# A minibinder for a Capnocytophaga methyltransferase, swap by swap

A tyrosine stands out among the leucines of the first helix of the target, a methyltransferase from Capnocytophaga. It offers a binder both an aromatic ring to pack against and a hydroxyl group to hydrogen-bond with. All structures and binding effects described here were predicted by computation, and none were measured.

Target sequence: MALFSYLQFLLKSTNQHGVHSPFVYNFVTKCLYNNQLIPKKELKHSSTTLSNLQVRLLLKIIRYFSAYHILTDDISIKNLSNINTCCCISTSSSRDTFDLIFVNHAPMNADLRDYLPLLHNDSILVINNIHQKEKEPLWQQLIADERVTVYVDVYVQGYVFVRKEQGKEGFYIRP

Starting binder, 73 residues: PPDTPAERAARRERLLRELRSIAAEIERKGYRDASVAEFRAGAPALFRRFERTVIELYDEYGVPGRYLRAILN

Modelled complex:
């Protein structure tokens, strides 16, 4: 049941120790929880593939990290108001690395770990709908990989970093 | 001033009754089998009541997750 999945996430978010990583603390407070970064009035387009919350989180992340080179399996994100004017969107791995990788559709036999070599030290990998039945095993395999040093689960999305200066930590943050 | 033990127990029981009422309303509105996104969008006030009540019972009153799950069944 989806409700039980959310209950487990909710309890994990209350059981975790406080966020002692300055990087993650700033990401949560200055990006994820910062509604002034993307005010609701700036959400000018609806998405058929993303909820309003998922759109807002993605736009906040793009602005917070000043992401320019974006790889995605969902080209429709070009239609979101801030992305089309500020970013170079790719649907193929035409570069060595990207600032942000956004994965929305992941086919059934995908291996999300294939994205990890395409991240530089300040990149973020954003996975949409990580608690869907089809994606949850892919997410668990991804965050178990030793190259992943920080992961953040906000239920509707998951965020992965490969920052070499950090030891491995996972966080559960209510959106 | 801090609650007395009796006041604290009474608040715990009120929250448990509130959670049972929330569970019944979730089922009546058809959200028990809906996605979390559908529930959150369709009944945002009920969703927030669900979150706050669960967190308070768990965090402030030490109600184990298995009991919360049984109530929400």
């Amino acid at each position: 049941m989806a409700l039980f999945s959310y209950l487990q996430f909710l309890l994990k978010s209350t059981n975790q120790h406080g966020v002692h990583s300055p990087f993650v603390y700033n990401f949560v407070t200055k990006c994820l929880y910062n509604n002034q970064l993307i005010p609701k009035k700036e959400l000018k387009h609806s998405s058929t593939t993303l909820s309003n919350l998922q759109v807002r989180l993605l736009l906040k992340i793009i602005r917070y990290f000043s992401a320019y080179h974006i790889l995605t399996d969902d080209i429709s994100i070009k239609n979101l108001s801030n992305i089309n004017t500020c970013c170079c969107i790719s649907t193929s791995s035409s570069r060595d690395t990207f600032d942000l990788i956004f994965v929305n559709h992941a086919p059934m036999n995908a291996d999300l770990r294939d994205y990890l070599p395409l991240l530089h030290n300040d990149s973020i990998l954003v996975i949409n709908n990580i608690h869907q039945k089809e994606k949850e095993p892919l997410w668990q395999q991804l965050i178990a990989d030793e190259r992943v040093t920080v992961y953040v689960d906000v239920y509707v999305q998951g965020y992965v970093f490969v920052r070499k200066e950090q030891g491995k930590e996972g966080f559960y943050i209510r959106p | 001033p801090p609650d007395t033990p009796a006041e604290r127990a009474a608040r715990r029981e009120r929250l448990l009754r509130e959670l049972r009422s929330i569970a019944a309303e979730i089922e009546r509105k058809g959200y028990r089998d809906a996605s979390v996104a559908e529930f959150r969008a369709g009944a945002p006030a009920l969703f927030r009541r669900f979150e706050r009540t669960v967190i308070e019972l768990y965090d402030e009153y030490g109600v184990p997750g298995r009991y919360l799950r049984a109530i929400l069944n």

In the starting model, that tyrosine, the target's Tyr6, was surrounded by Val36 from binder helix 2 and by Phe47, Phe50 and Glu51 from binder helix 3, with Glu51 supplying a hydrogen bond. Mostly nonpolar binder side chains covered the target's neighboring Leu3, Leu7, Leu10 and Leu11. Each swap below was made in the binder, on the best design so far.

## 1. S21A/I55R

The paired swaps S21A/I55R were predicted to diminish binding sharply. Binder Ser21, in helix 1, had no steady contact with the target, whereas Ile55, in helix 3, rested against the target's Leu10. The new design could not be placed reliably on the target. A charged arginine may be a poor partner for leucine, though its effect was not separated from that of S21A. The starting design was kept.

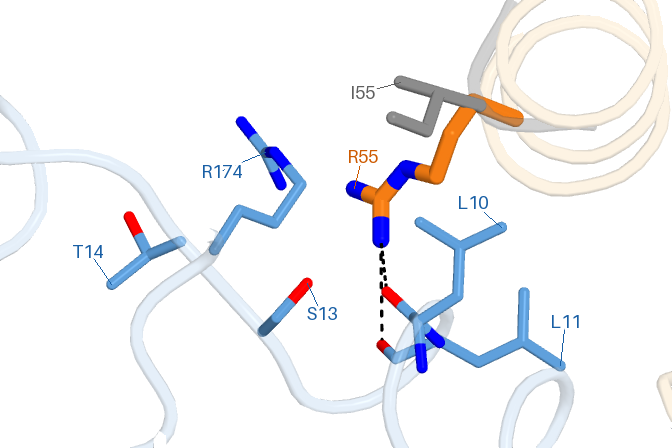
I55R beside target Leu10, Thr14 and Arg174, with the old side chain in gray, the new one in orange and target residues in blue. In every panel, a dashed line is a polar contact in that particular model; the text goes by what most predictions agree on, which may be fewer bonds.

## 2. F50V

With F50V alone, predicted binding was much weaker, and the swap was dropped. From binder helix 3, Phe50 had reached both Leu3 and Tyr6 of the target. With valine there, no dependable bound arrangement emerged. Valine is also nonpolar, but it probably cannot fill the space of a phenyl ring, and its branched shape is less suited to a helix.

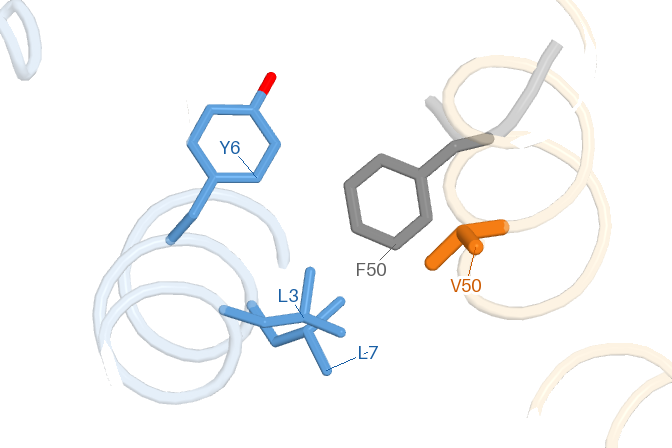
F50V with target Leu3, Tyr6 and Leu7.

## 3. I26M/I55R

I26M/I55R came out far behind the starting design in the prediction and was discarded. Binder Ile26, in helix 1, had touched target Leu3, and binder Ile55 had touched target Leu10. Where their replacements sat was uncertain. Two large losses now shared I55R, which cast suspicion on the arginine, although it came with another swap each time.

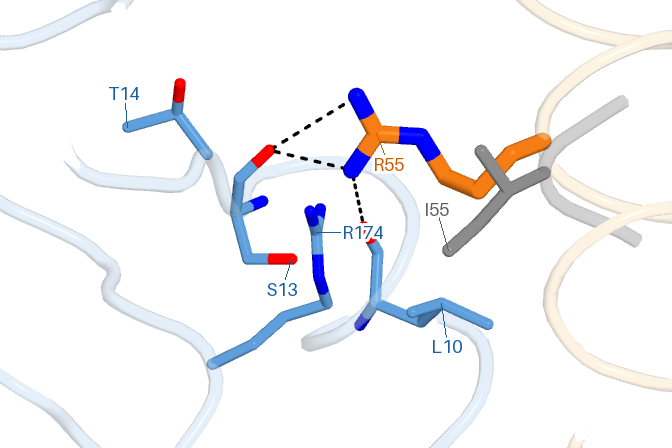
I55R with target Leu10, Ser13, Thr14 and Arg174.

## 4. R32K

R32K left predicted binding essentially unchanged, so the starting design stayed. At this binder loop position, lysine lay against the target's Met1 as arginine had. Both have a long hydrocarbon stem with a positive tip, which may explain the tolerance. Elsewhere, binder Arg69 lost contact with target Leu7 at no evident cost.

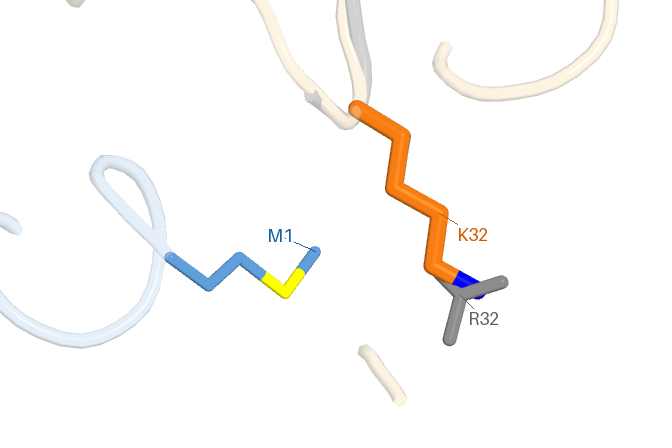
R32K next to target Met1.

## 5. V36A/R69N

Predicted affinity decreased greatly with V36A/R69N, and neither swap was retained. Binder Val36 had nestled against target Tyr6 and Tyr155, while Arg69, in binder helix 4, had leaned on target Leu7. The design had no convincing placement. Both swaps shortened a side chain and plausibly removed packing surface. Since design 4 had tolerated losing the Arg69 contact, V36A was the likelier cause, though unproven.

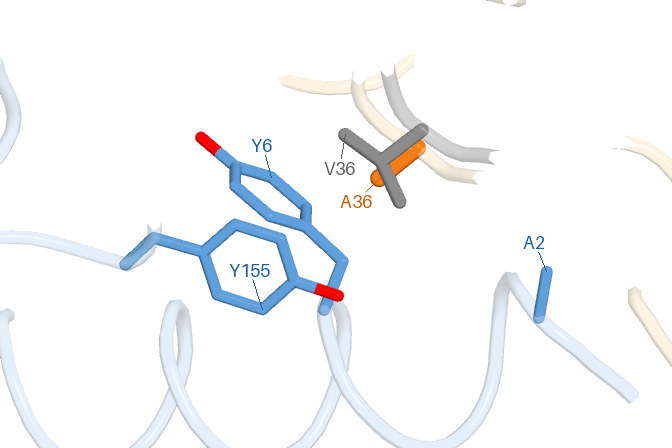
V36A with target Ala2, Tyr6 and Tyr155.

## 6. R32W

R32W reduced predicted binding and was set aside. The binder's loop arginine had touched target Met1, but tryptophan contacted target Leu3 instead. Together with design 4, this suggested that a slender, flexible, charged side chain suits the loop better than a bulky ring. Extra hydrophobic surface does not automatically help.

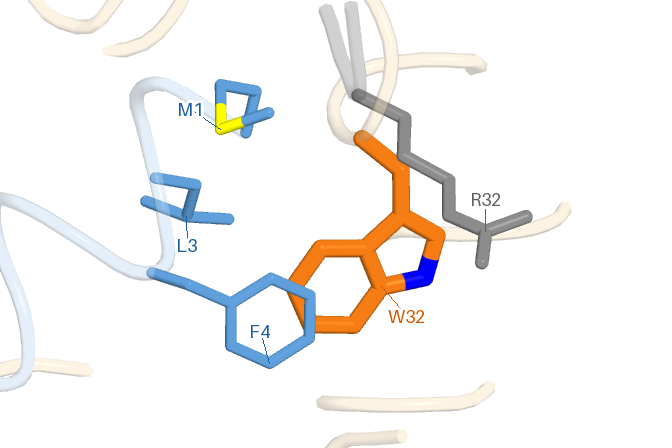
R32W with target Met1, Leu3 and Phe4.

## 7. F39Y/Y58L

Predicted binding was weaker for F39Y/Y58L, leaving the starting design in place. Phe39, in binder helix 2, had packed against target Leu3. Tyr58, in binder helix 3, had contacted target Leu11, Thr14 and Asn15, hydrogen-bonding to the last. The new complex was too uncertain for its contacts to be read. One swap added a hydroxyl near a nonpolar patch and the other removed a ring and its hydroxyl, so either could have been costly.

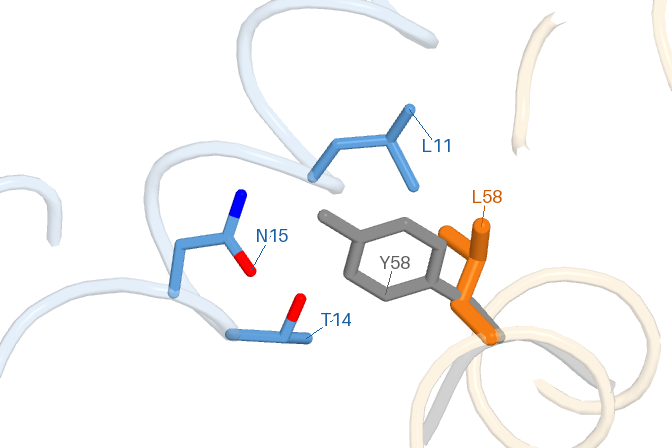
Y58L, overlaid on the earlier design's pose, with target Leu11, Thr14 and Asn15.

## 8. R40Y/L72V

R40Y/L72V fell behind in the prediction and was not carried forward. Binder Arg40, in helix 2, had only grazed target Leu53 and Pro175, while binder Leu72, in helix 4, had met target Leu7. The model gave no trustworthy position for this design. Valine may have been too short to reach Leu7, or tyrosine may have fitted poorly in place of arginine.

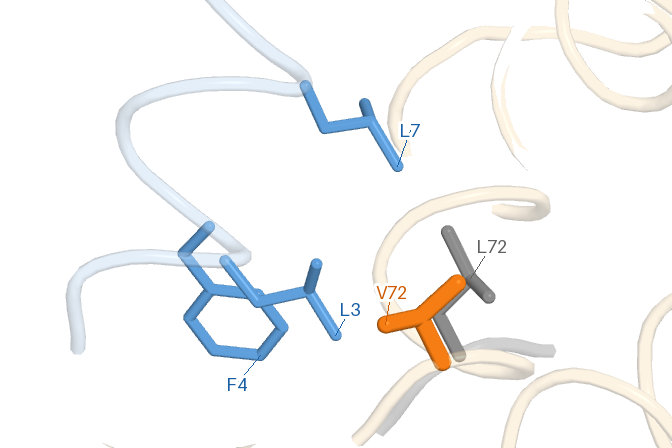
L72V with target Leu3, Phe4 and Leu7.

## 9. V36I

V36I was predicted to boost binding, and this became the best design so far. In binder helix 2, isoleucine kept valine's contacts with target Tyr6 and Tyr155 and also reached target Ala2. Isoleucine has the same branching as valine plus an extra carbon, so it probably filled this nonpolar corner more completely. The gain came even though binder Arg69 again lost touch with target Leu7.

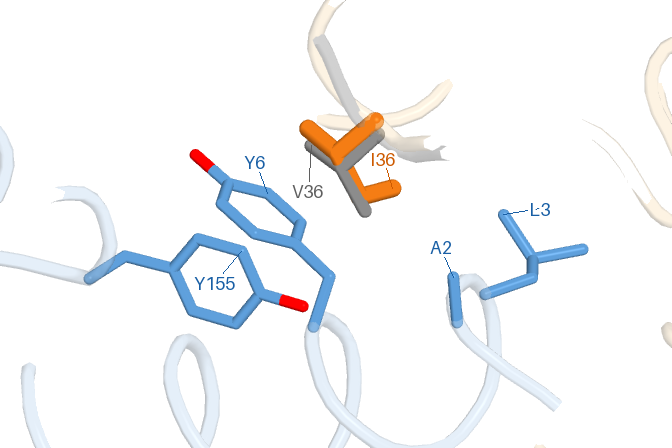
V36I with target Ala2, Leu3, Tyr6 and Tyr155.

## 10. A37P/A41E

Adding A37P/A41E increased predicted affinity greatly, and both swaps joined V36I. Neither alanine, in binder helix 2, had made a steady target contact. Pro37 now sat against target Ser51 and Val156, and Glu41 hydrogen-bonded to target Asn52. Between them, the binder's unchanged Arg40 settled onto target Leu53.

The interface had thus spread further beyond the target's first helix. Proline offers a rigid nonpolar ring and is often tolerated near the start of a helix, while glutamate can accept a hydrogen bond from an asparagine amide. Either or both may have produced the gain.

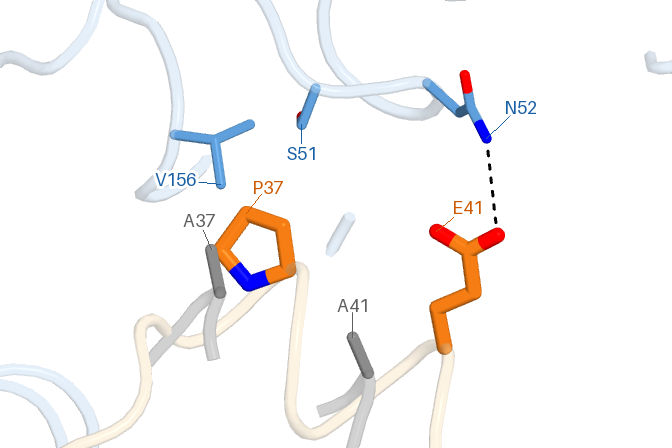
A37P and A41E with target Ser51, Asn52 and Val156.

## 11. E51Q/I55A

E51Q/I55A made predicted binding much weaker than that of design 10, which remained the best design so far. In that design's helix 3, Glu51 had hydrogen-bonded to target Tyr6 and packed against both it and target Leu10, while binder Ile55 lay against target Arg174. After the swaps, no reliable complex was found. Neutral glutamine is generally a weaker acceptor for a tyrosine hydroxyl than glutamate, and alanine lacks most of isoleucine's bulk. Both changes could have contributed.

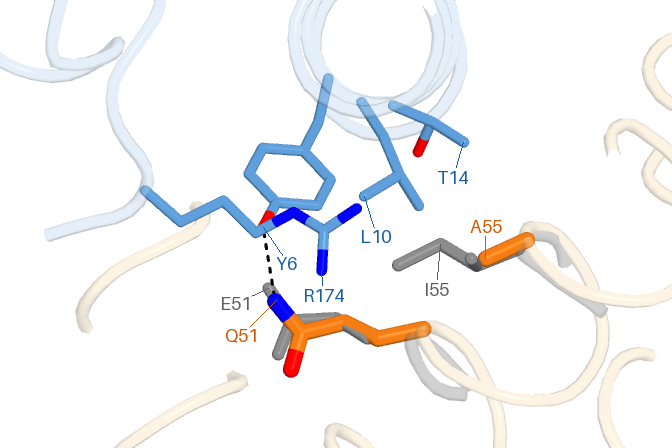
E51Q and I55A with target Tyr6, Leu10 and Arg174.

## 12. E51Y/I55A

With E51Y/I55A, predicted binding was heavily reduced, and the pair was rejected. The binder's placement was again unresolved. A tyrosine ring in place of binder Glu51 might have crowded target Tyr6. However, this design and the previous one shared I55A, so lost packing against target Arg174 could equally account for both results.

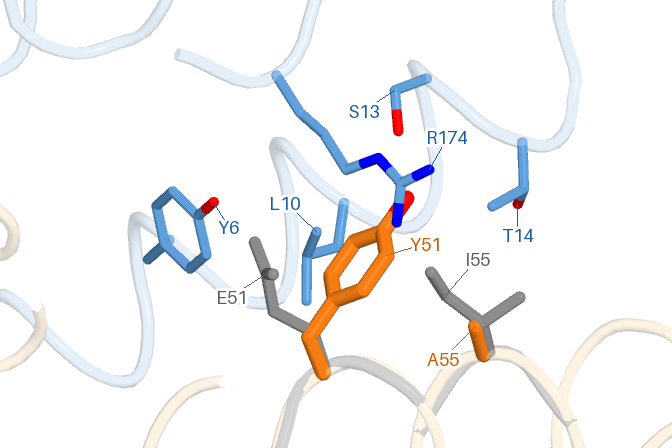
E51Y and I55A, overlaid on the earlier design's pose, with target Tyr6, Leu10 and Arg174.

## 13. R40S/Y58R

R40S/Y58R came out far behind in the prediction, so design 10 stood. Binder Arg40 had packed against target Leu53 and hydrogen-bonded to the backbone of target Pro175, whereas serine made no steady contact. Binder Arg58 kept tyrosine's contact with target Leu11 but gave up target Asn15. It hydrogen-bonded to the target backbone at Leu10, Leu11 and Ser13, bringing its positive charge near target Arg174.

Elsewhere, binder Glu41 shifted its hydrogen bond to the backbone of target Asn52, and binder Arg69 regained target Leu7. The new hydrogen bonds apparently did not make up for the lost contacts, the charge repulsion, or both.

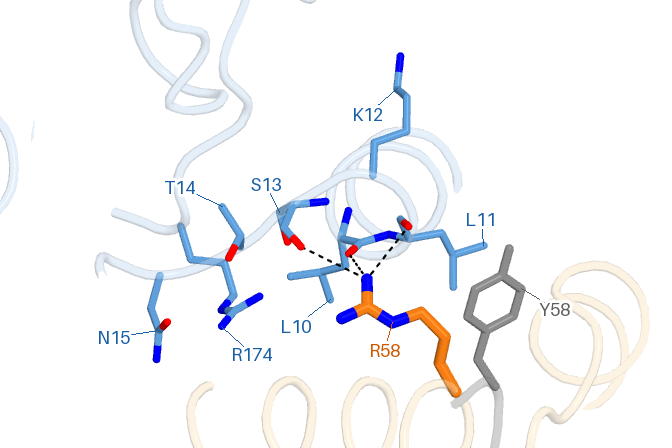
Y58R with target Leu10, Leu11, Ser13, Asn15 and Arg174.

## 14. D59K/Y67E

Predicted binding improved with D59K/Y67E, making this the best design so far. In binder helix 3, Asp59 had touched target Thr14, and the longer lysine instead hydrogen-bonded to the backbone of target Ser13. Position 67, in binder helix 4, had no steady target contact before or after.

The contacts explained this result poorly. The new hydrogen bond may have helped, but Lys59 also lay near the like charge of target Arg174, and binder Tyr58 lost its hydrogen bond and packing with target Asn15. An indirect effect of Y67E remained possible.

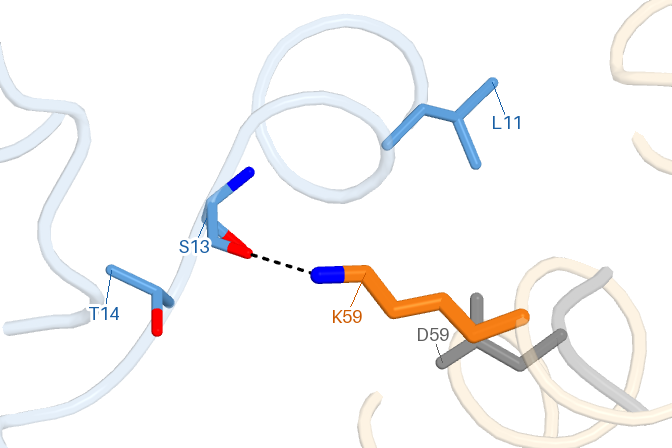
D59K with target Leu11, Ser13 and Thr14.

## 15. R32K

On this newer background, R32K made no appreciable difference to predicted binding, and arginine was retained. The lysine in the binder loop merely brushed target Met1 and Leu3, where arginine had packed against Met1. Close packing at this spot therefore seemed to contribute little.

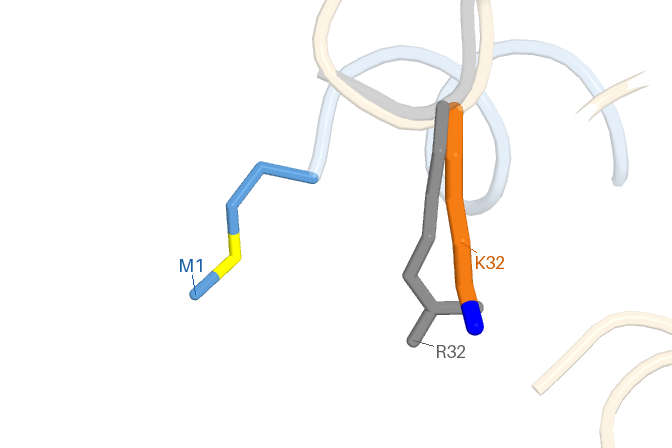
R32K beside target Met1.

## 16. L72M

Predicted affinity held about level with L72M, and design 14 stayed in place. From binder helix 4, methionine covered target Leu7 as leucine had. The two are nonpolar and similar in volume, which probably made them interchangeable here.

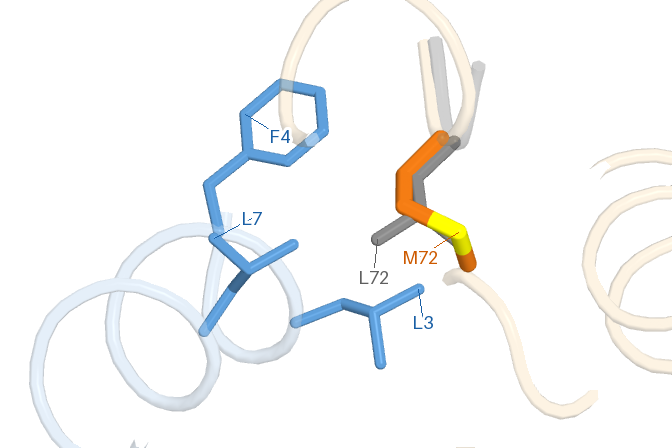
L72M with target Leu3, Phe4 and Leu7.

## 17. I36V/Y58F

I36V/Y58F was predicted to diminish binding and was not adopted. Binder Val36 still touched target Tyr6 and Tyr155 but no longer reached target Ala2, and binder Phe39 lost its contact with target Leu3. Binder Phe58 rested on target Leu11 as tyrosine had. The loss mirrored the gain in design 9, pointing toward I36V, although a cost from removing the Tyr58 hydroxyl could not be excluded.

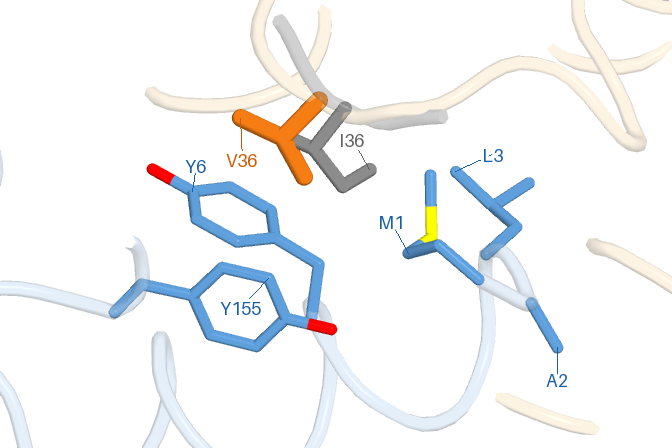
I36V with target Ala2, Leu3, Tyr6 and Tyr155.

## The final design

Design 14 was the best overall, carrying V36I/A37P/A41E/D59K/Y67E. Its predicted binding was much stronger than that of the starting design, and its interface was modelled with confidence.

Final binder sequence: PPDTPAERAARRERLLRELRSIAAEIERKGYRDASIPEFREGAPALFRRFERTVIELYKEYGVPGRELRAILN

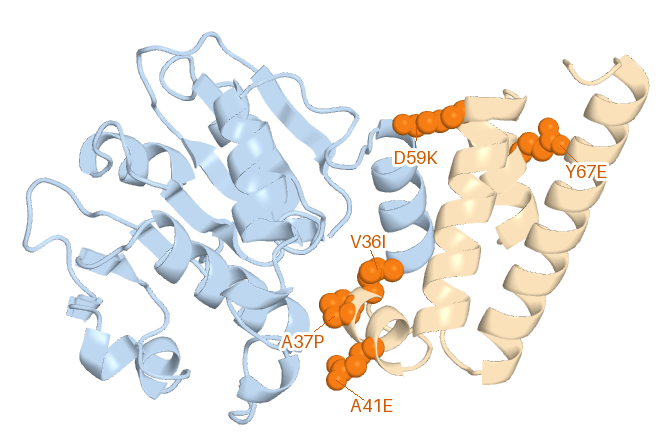
The whole final complex, with the target in pale blue, the binder in pale orange and the side chains that differ from the start as orange spheres.

## What this target wants from a binder

The predictions favored a close nonpolar fit around the target's first helix. The clearest evidence, from single swaps, supported phenylalanine at binder position 50, against target Leu3, Tyr6 and Leu10, and isoleucine at binder position 36, against target Ala2, Tyr6 and Tyr155. Paired swaps argued more tentatively for keeping binder Glu51 as the hydrogen-bond partner of target Tyr6, isoleucine at binder position 55, and an aromatic ring at binder position 58, over target Leu11.

They also favored widening the interface along binder helix 2, with Pro37 against target Ser51 and Val156, the long Arg40 reaching target Leu53 and Pro175, and Glu41 hydrogen-bonding to target Asn52. Binder Lys59 and Glu67 were favored as a pair, for unclear reasons. There was some freedom at binder position 32, which accepted arginine or lysine, and at 72, which accepted leucine or methionine.

The predictions discouraged shrinking the side chains at binder positions 36 and 50 and placing tryptophan at 32. With less certainty, because these swaps never came alone, they also went against arginine or alanine at 55, arginine at 58 and serine at 40.